# Editing a minibinder against an archaeal DNA polymerase beta domain

How can a small helical protein satisfy a surface that mixes greasy helices, exposed strand backbone and charged side chains? Hydrophobic groups need covering, while polar groups need partners to replace the water they lose. The target posing this problem is a DNA polymerase beta domain protein region from Archaea.

Target sequence: MEIVLSTAREIDPESEVYIFGSVAEGRSLPSSDIDILIVTEKDAAEILPKLWERGVKTPFEIHVVKKNALEIYRRKTKLIKAEDYLATSKIPLAPS

Starting binder, 68 residues: QKLSLDEQMRILDEVKEEVRELLAKVDSEEKRERIRMEKQMFHSEFLANGGSLEMAEGFLRFVRRIAQ

The predicted pose of the binder on its target:
């Protein structure tokens, strides 16, 4: 999770990263995919291969979309900002 | 003849379901991982470029070949 957020920000500092699917809904099983939405105006070809090189594979499933698709995802599923998820699950160690 | 964003999302939902069914039949973890990676790239490019049903059908043919 941290690698996804850092990589997205490295390539596009204005990108937003969300968690969705069963993890965001609190229904995840040990075998569940971890669904992540990266919202960026950069091409997916700049993002996805770099994530894969850095070991972001199964169980992660990454959707890279432009801003115009974000509202469709909001209508279809619950989105949690990745920063908020990390803060909750790790109790902020507060690198400031 | 551009599809609306809603129509594009509907087609992608159908592709997702077809891929899900295909993955259930694939025994090889290497093949499953490749199919998942290809789906992620296709999904993003489809939305970015204004995809068509023909593109989705071509993609499904492609991943079925990987599954063999």
């Amino acid at each position: 999770m941290e690698i996804v957020l850092s990589t997205a920000r490295e390539i596009d500092p204005e990108s937003e990263v969300y968690i969705f699917g069963s993890v965001a809904e609190g229904r995840s099983l040990p075998s569940s995919d971890i669904d992540i939405l990266i919202v960026t105006e950069k091409d997916a070809a700049e993002i996805l291969p770099k994530l894969w090189e850095r070991g972001v594979k199964t169980p992660f499933e990454i959707h890279v979309v432009k801003k115009n698709a974000l509202e469709i995802y909001r209508r279809k599923t619950k989105l949690i900002k990745a920063e908020d998820y990390l803060a909750t699950s790790k109790i902020p160690l507060a690198p400031s | 003849q551009k599809l609306s964003l809603d129509e594009q999302m509907r087609i992608l939902d159908e592709v997702k379901e077809e891929v899900r069914e295909l993955l259930a039949k694939v025994d090889s973890e290497e093949k499953r991982e490749r199919i998942r990676m290809e789906k992620q790239m296709f999904h993003s490019e489809f939305l970015a470029n204004g995809g068509s049903l023909e593109m989705a059908e071509g993609f499904l043919r492609f991943v079925r070949r990987i599954a063999q």

All structures and effects on binding here are a computational model's presumably reasonable guesses, not measurements. Edited residues belong to the binder, and target residues are identified as such.

## Mutant 1: His5, Leu36, Met40

Problem: What happens with histidine in place of Leu5, leucine in place of Arg36 and methionine in place of Gln40?

Solution: The modelled interface deteriorates sharply, leaving no reliable placement. In the starting design, first-helix Leu5 touches target Ile72, while second-helix Arg36 and Gln40 hydrogen-bond to target Thr58 and the Ile62 backbone, respectively. Their nonpolar replacements probably forfeit those bonds.

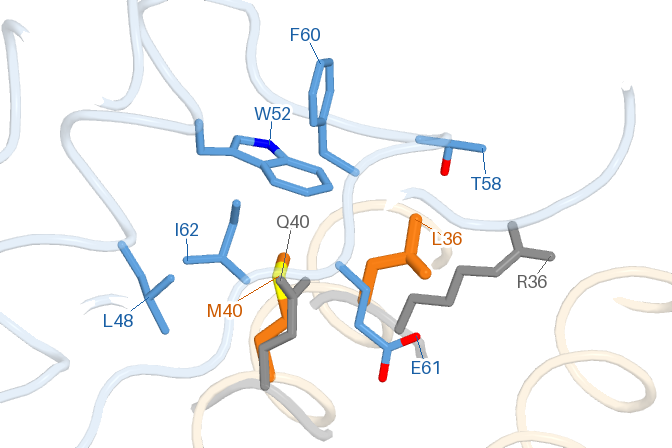
Methionine in place of Gln40 and leucine in place of Arg36 near target Thr58 and Ile62, with old side chains gray, new ones orange and target residues blue. These views use one predicted model apiece and draw its polar contacts as dashes; the description keeps to bonds found in a majority of the models.

## Mutant 2: Lys40, Asp44

Problem: What about lysine in place of Gln40 and aspartate in place of Ser44?

Solution: The pair is predicted to be severely damaging, and docking becomes uncertain. Both original residues hydrogen-bond to the target's strand backbone, Ser44 at target Val64. Burying charges there may be costly.

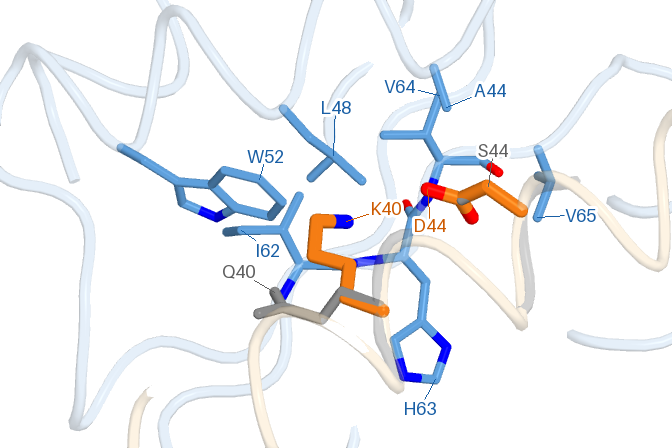
Lys40 and Asp44, overlaid on the earlier pose, near target Ile62 and Val64.

## Mutant 3: Gln33, His36, Pro44

Problem: How does the second helix take glutamine in place of Glu33, histidine in place of Arg36 and proline in place of Ser44?

Solution: The modelled interface deteriorates greatly, with no dependable arrangement. Glu33 and Arg36 normally hydrogen-bond to target Thr58. Those bonds may suffer, and proline may distort the helix.

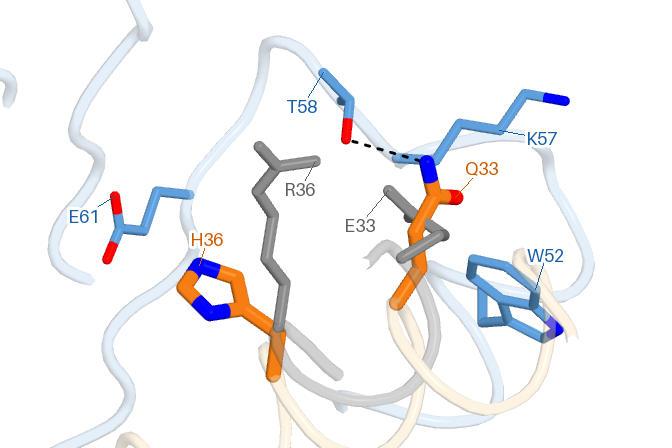
Gln33 and His36 near target Lys57 and Thr58.

## Mutant 4: Arg18, Arg43

Problem: What comes of arginine in place of both Glu18 and His43?

Solution: This is predicted to be advantageous, and both edits carry forward. On the second helix, His43 rests against target His63 and hydrogen-bonds to target Tyr73. Arg43 keeps the packing and trades that bond for a salt bridge to target Glu61 and hydrogen bonds to the target's His63 and Ile62 backbone. Arginine's reach and multiple donors plausibly suit this strand, though first-helix Arg18, without lasting contacts, could also contribute.

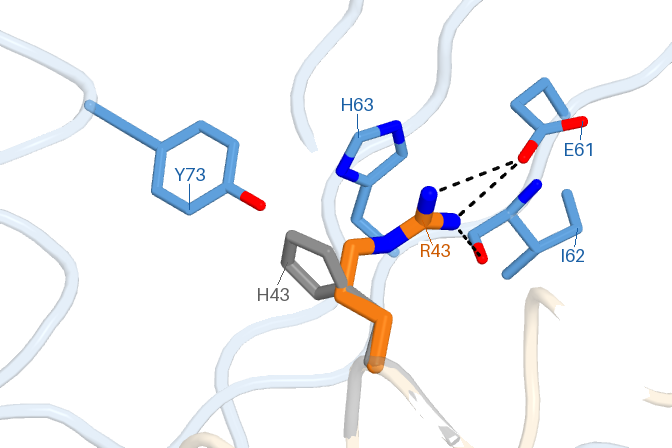
Arginine in place of His43 beside target Glu61, Ile62 and His63.

## Mutant 5: Trp33, Lys43, Val44

Problem: What follows from tryptophan in place of Glu33, lysine in place of Arg43 and valine in place of Ser44?

Solution: Against the best design so far, the predicted damage is large, and the binder's position is unclear. Lysine keeps the charge but probably cannot reproduce arginine's network, while the other edits remove groups that bond to target Thr58 and Val64.

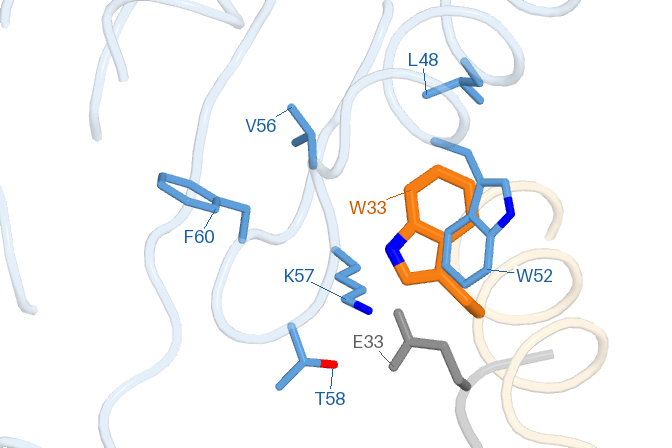
Tryptophan in place of Glu33 near target Trp52, Lys57 and Thr58.

## Mutant 6: Pro2

Problem: Does proline in place of Lys2 matter?

Solution: The modelled interface improves, and Pro2 stays. Neither residue at this loop position steadily touches the target, so contacts do not explain the gain.

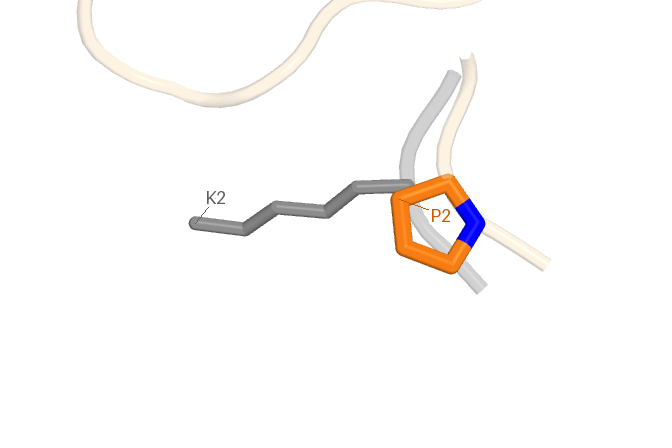
Proline in place of Lys2, with no target residue close enough to draw.

## Mutant 7: Met33, Glu36, Glu43

Problem: What about methionine in place of Glu33, with glutamate in place of both Arg36 and Arg43?

Solution: The combination is predicted to be highly damaging. Met33 leans on target Lys57 instead of bonding to target Thr58. Glu43 still engages target His63 but loses the backbone bond and salt bridge, and Glu36 sits near the target's negative Glu61, suggesting repulsion.

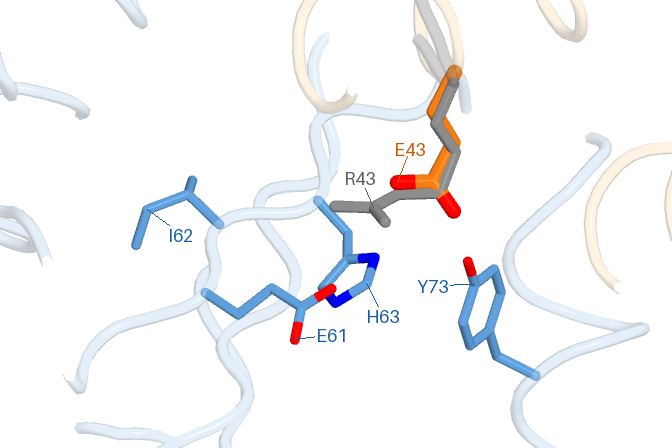
Glutamate in place of Arg43 near target Glu61 and His63.

## Mutant 8: Arg37

Problem: How does arginine in place of Met37 fare on the second helix?

Solution: The modelled interface deteriorates markedly. Either side chain lies against target Trp52, but the first helix loses contacts with target Ile72 and Arg75, while binder Leu53 picks up target Ile72 and Tyr73. The binder appears to shift.

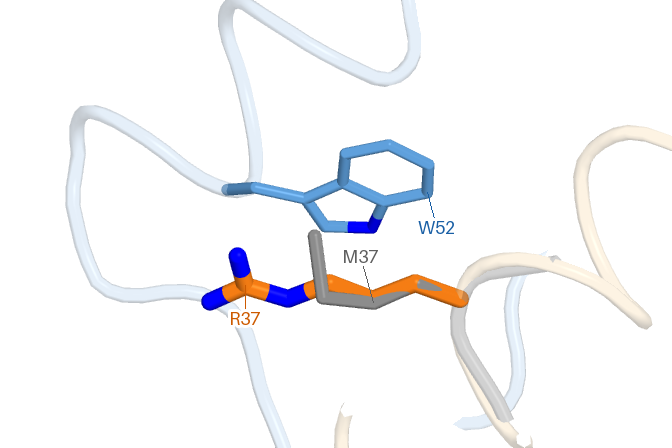
Arginine in place of Met37 beside target Trp52.

## Mutant 9: Lys8, Arg37, Leu55

Problem: What if arginine in place of Met37 comes with lysine in place of Gln8 and leucine in place of Met55?

Solution: The trio is predicted to be advantageous and is kept. Arg37 still meets target Trp52, and Glu33 and Gln40 gain packing against target Lys57 and Glu61. Lys8 and Leu55, on the first and third helices, have no persistent target contacts, yet apparently change how Arg37 is accommodated.

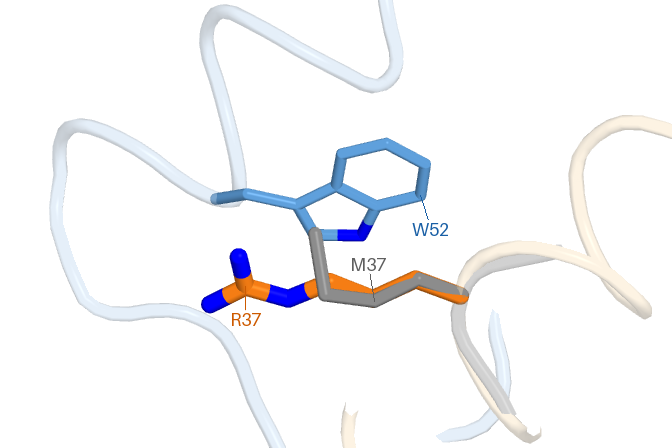
Arginine in place of Met37 in this mutant, with target Trp52.

## Mutant 10: Ala44, Pro50, Arg54

Problem: What results from alanine in place of Ser44, proline in place of Gly50 and arginine in place of Glu54?

Solution: The modelled interface improves, and all three join the best design so far. Binder Ala44 nestles against target Val64 without serine's hydrogen bond, suggesting that smallness matters more. Pro50 in a loop and Arg54 on the third helix lack steady target partners, but may share the credit.

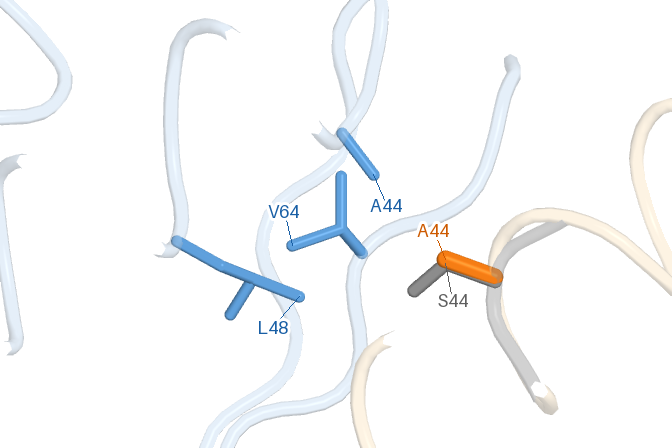
Alanine in place of Ser44 near target Leu48 and Val64.

## Mutant 11: Trp41, Phe47

Problem: How does the second helix handle tryptophan in place of Met41 and phenylalanine in place of Leu47?

Solution: These edits are predicted to be damaging. Trp41 covers the same target patch as methionine: Ala44, Ala45, Leu48, Pro49 and Trp52. Phe47 presses on target Val65 and Tyr73, which leucine only grazes. However, binder Ala44 loses target Val64, perhaps because the added bulk props the helix away.

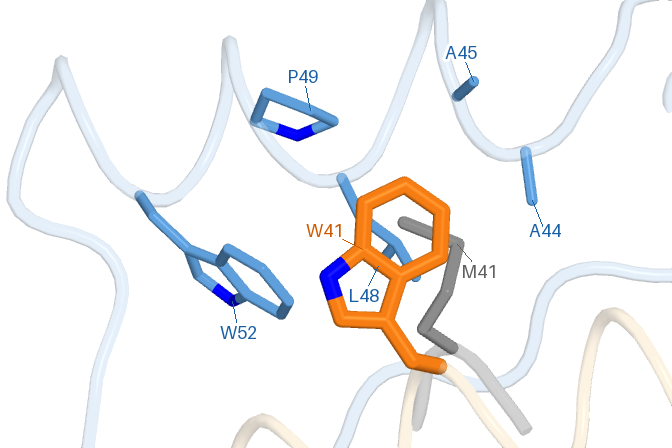
Tryptophan in place of Met41 near target Leu48, Pro49 and Trp52.

## Mutant 12: His36, Asn40, Asp43

Problem: What happens with histidine in place of Arg36, asparagine in place of Gln40 and aspartate in place of Arg43?

Solution: Severe damage is predicted, and no convincing complex emerges. The shorter side chains may fail to reach target Thr58 and Ile62, and aspartate could repel target Glu61.

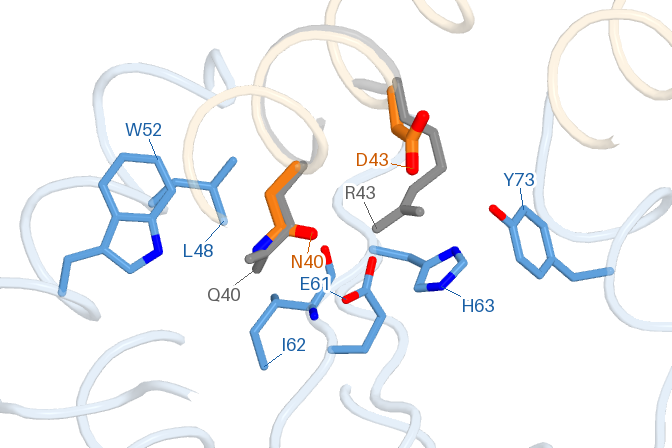
Asp43 and Asn40, overlaid on the earlier pose, near target Glu61, Ile62 and His63.

## Mutant 13: Trp5, Met33

Problem: What about tryptophan in place of Leu5 and methionine in place of Glu33?

Solution: The pair is predicted to be tolerated, with essentially no change, and is not kept. Trp5 adds target Ala69 to leucine's contacts with target Asn68 and Ile72. Met33 disengages, and Arg36 loses its bond to target Thr58. Gains and losses may cancel.

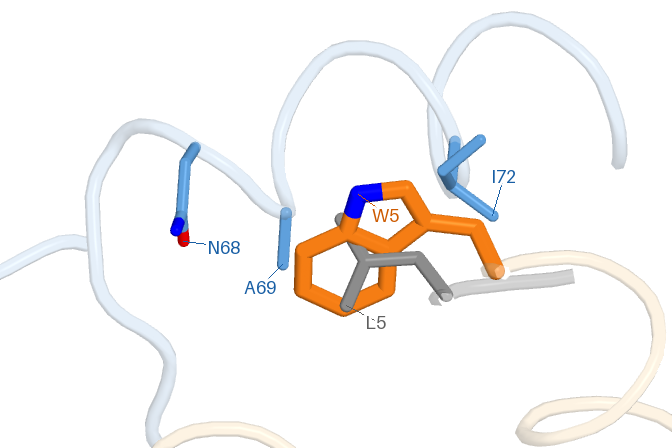
Tryptophan in place of Leu5 beside target Asn68, Ala69 and Ile72.

## Mutant 14: Val5, Trp37, Ala39

Problem: What comes of valine in place of Leu5, tryptophan in place of Arg37 and alanine in place of Lys39?

Solution: The modelled interface deteriorates steeply. Trp37 adds target Pro49, but Val5 loses target Asn68, and second-helix Ala39 gives up a salt bridge to target Glu61. Binder Lys16 takes up that pairing while Glu33 and Met41 shed contacts, hinting at a less favorable seating.

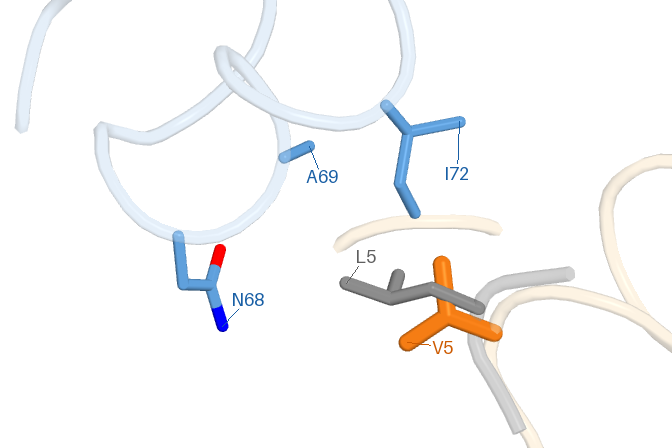
Valine in place of Leu5 near target Asn68 and Ile72.

## Mutant 15: Leu37, Gly39, Leu44

Problem: How about leucine in place of both Arg37 and Ala44, with glycine in place of Lys39?

Solution: This is predicted to be strongly damaging, leaving the placement unresolved. Glycine removes the bridge to target Glu61 and may loosen the helix, while Leu44 could crowd target Val64.

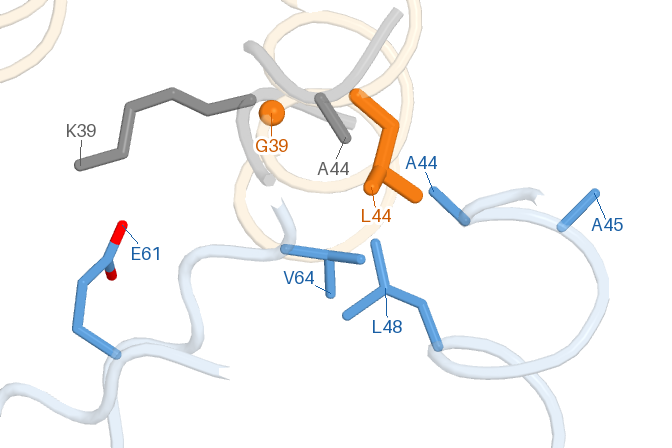
Leu44 and Gly39, overlaid on the earlier pose, near target Glu61 and Val64.

## Mutant 16: His36, Asn43, Lys44

Problem: What follows from histidine in place of Arg36, asparagine in place of Arg43 and lysine in place of Ala44?

Solution: The modelled interface deteriorates drastically, with no trustworthy fit. The arginines' links to target Thr58 and Glu61 are probably lost, and lysine may be too large beside target Val64.

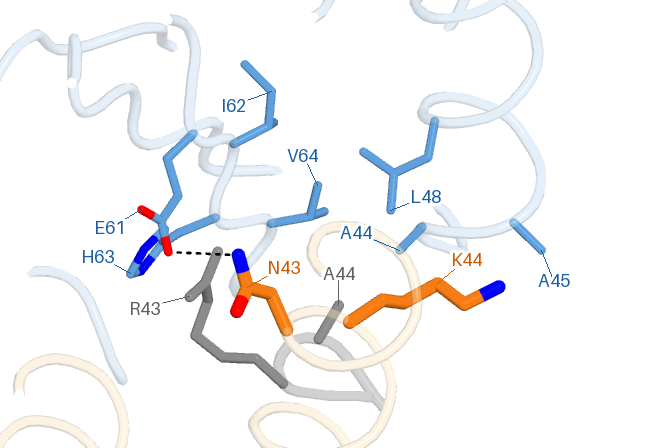
Asn43 and Lys44 near target Glu61, His63 and Val64.

## What this target wants

Mutant 10 is the overall best, predicted to be far better than the start. It carries Pro2, Lys8, Arg18, Arg37, Arg43, Ala44, Pro50, Arg54 and Leu55.

Final sequence: QPLSLDEKMRILDEVKERVRELLAKVDSEEKRERIRREKQMFRAEFLANPGSLRLAEGFLRFVRRIAQ

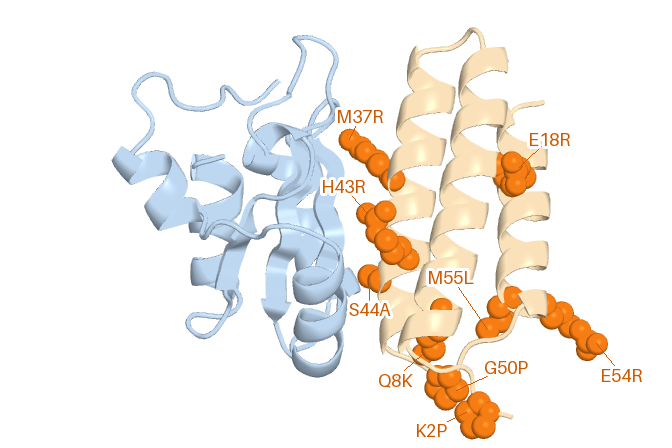
The final complex, with the target pale blue, the binder pale orange and side chains that differ from the start as orange spheres.

The predictions favor an interface carried by the binder's second helix. Positive Lys39 and Arg43 pair with target Glu61, and the long donors Gln40 and Arg43 reach the target's Ile62 backbone. Flexible, nonpolar Met41 covers the patch around target Leu48, and a small residue at position 44 fits against target Val64. Polar Glu33 and Arg36 bond to target Thr58, though those bonds seem negotiable. Arg37 lies on target Trp52, but is favored only alongside its companion edits. On the first helix, hydrophobic Leu5 and Met9 cover target Ile72, and Asp6 pairs with target Arg75.

Most edits come in groups, so individual rules remain inferences. Still, the predictions argue against negative charge near target Glu61, removing the strand's hydrogen-bond partners, enlarging positions 41 and 47 together, and putting bulk, charge or proline at binder position 44.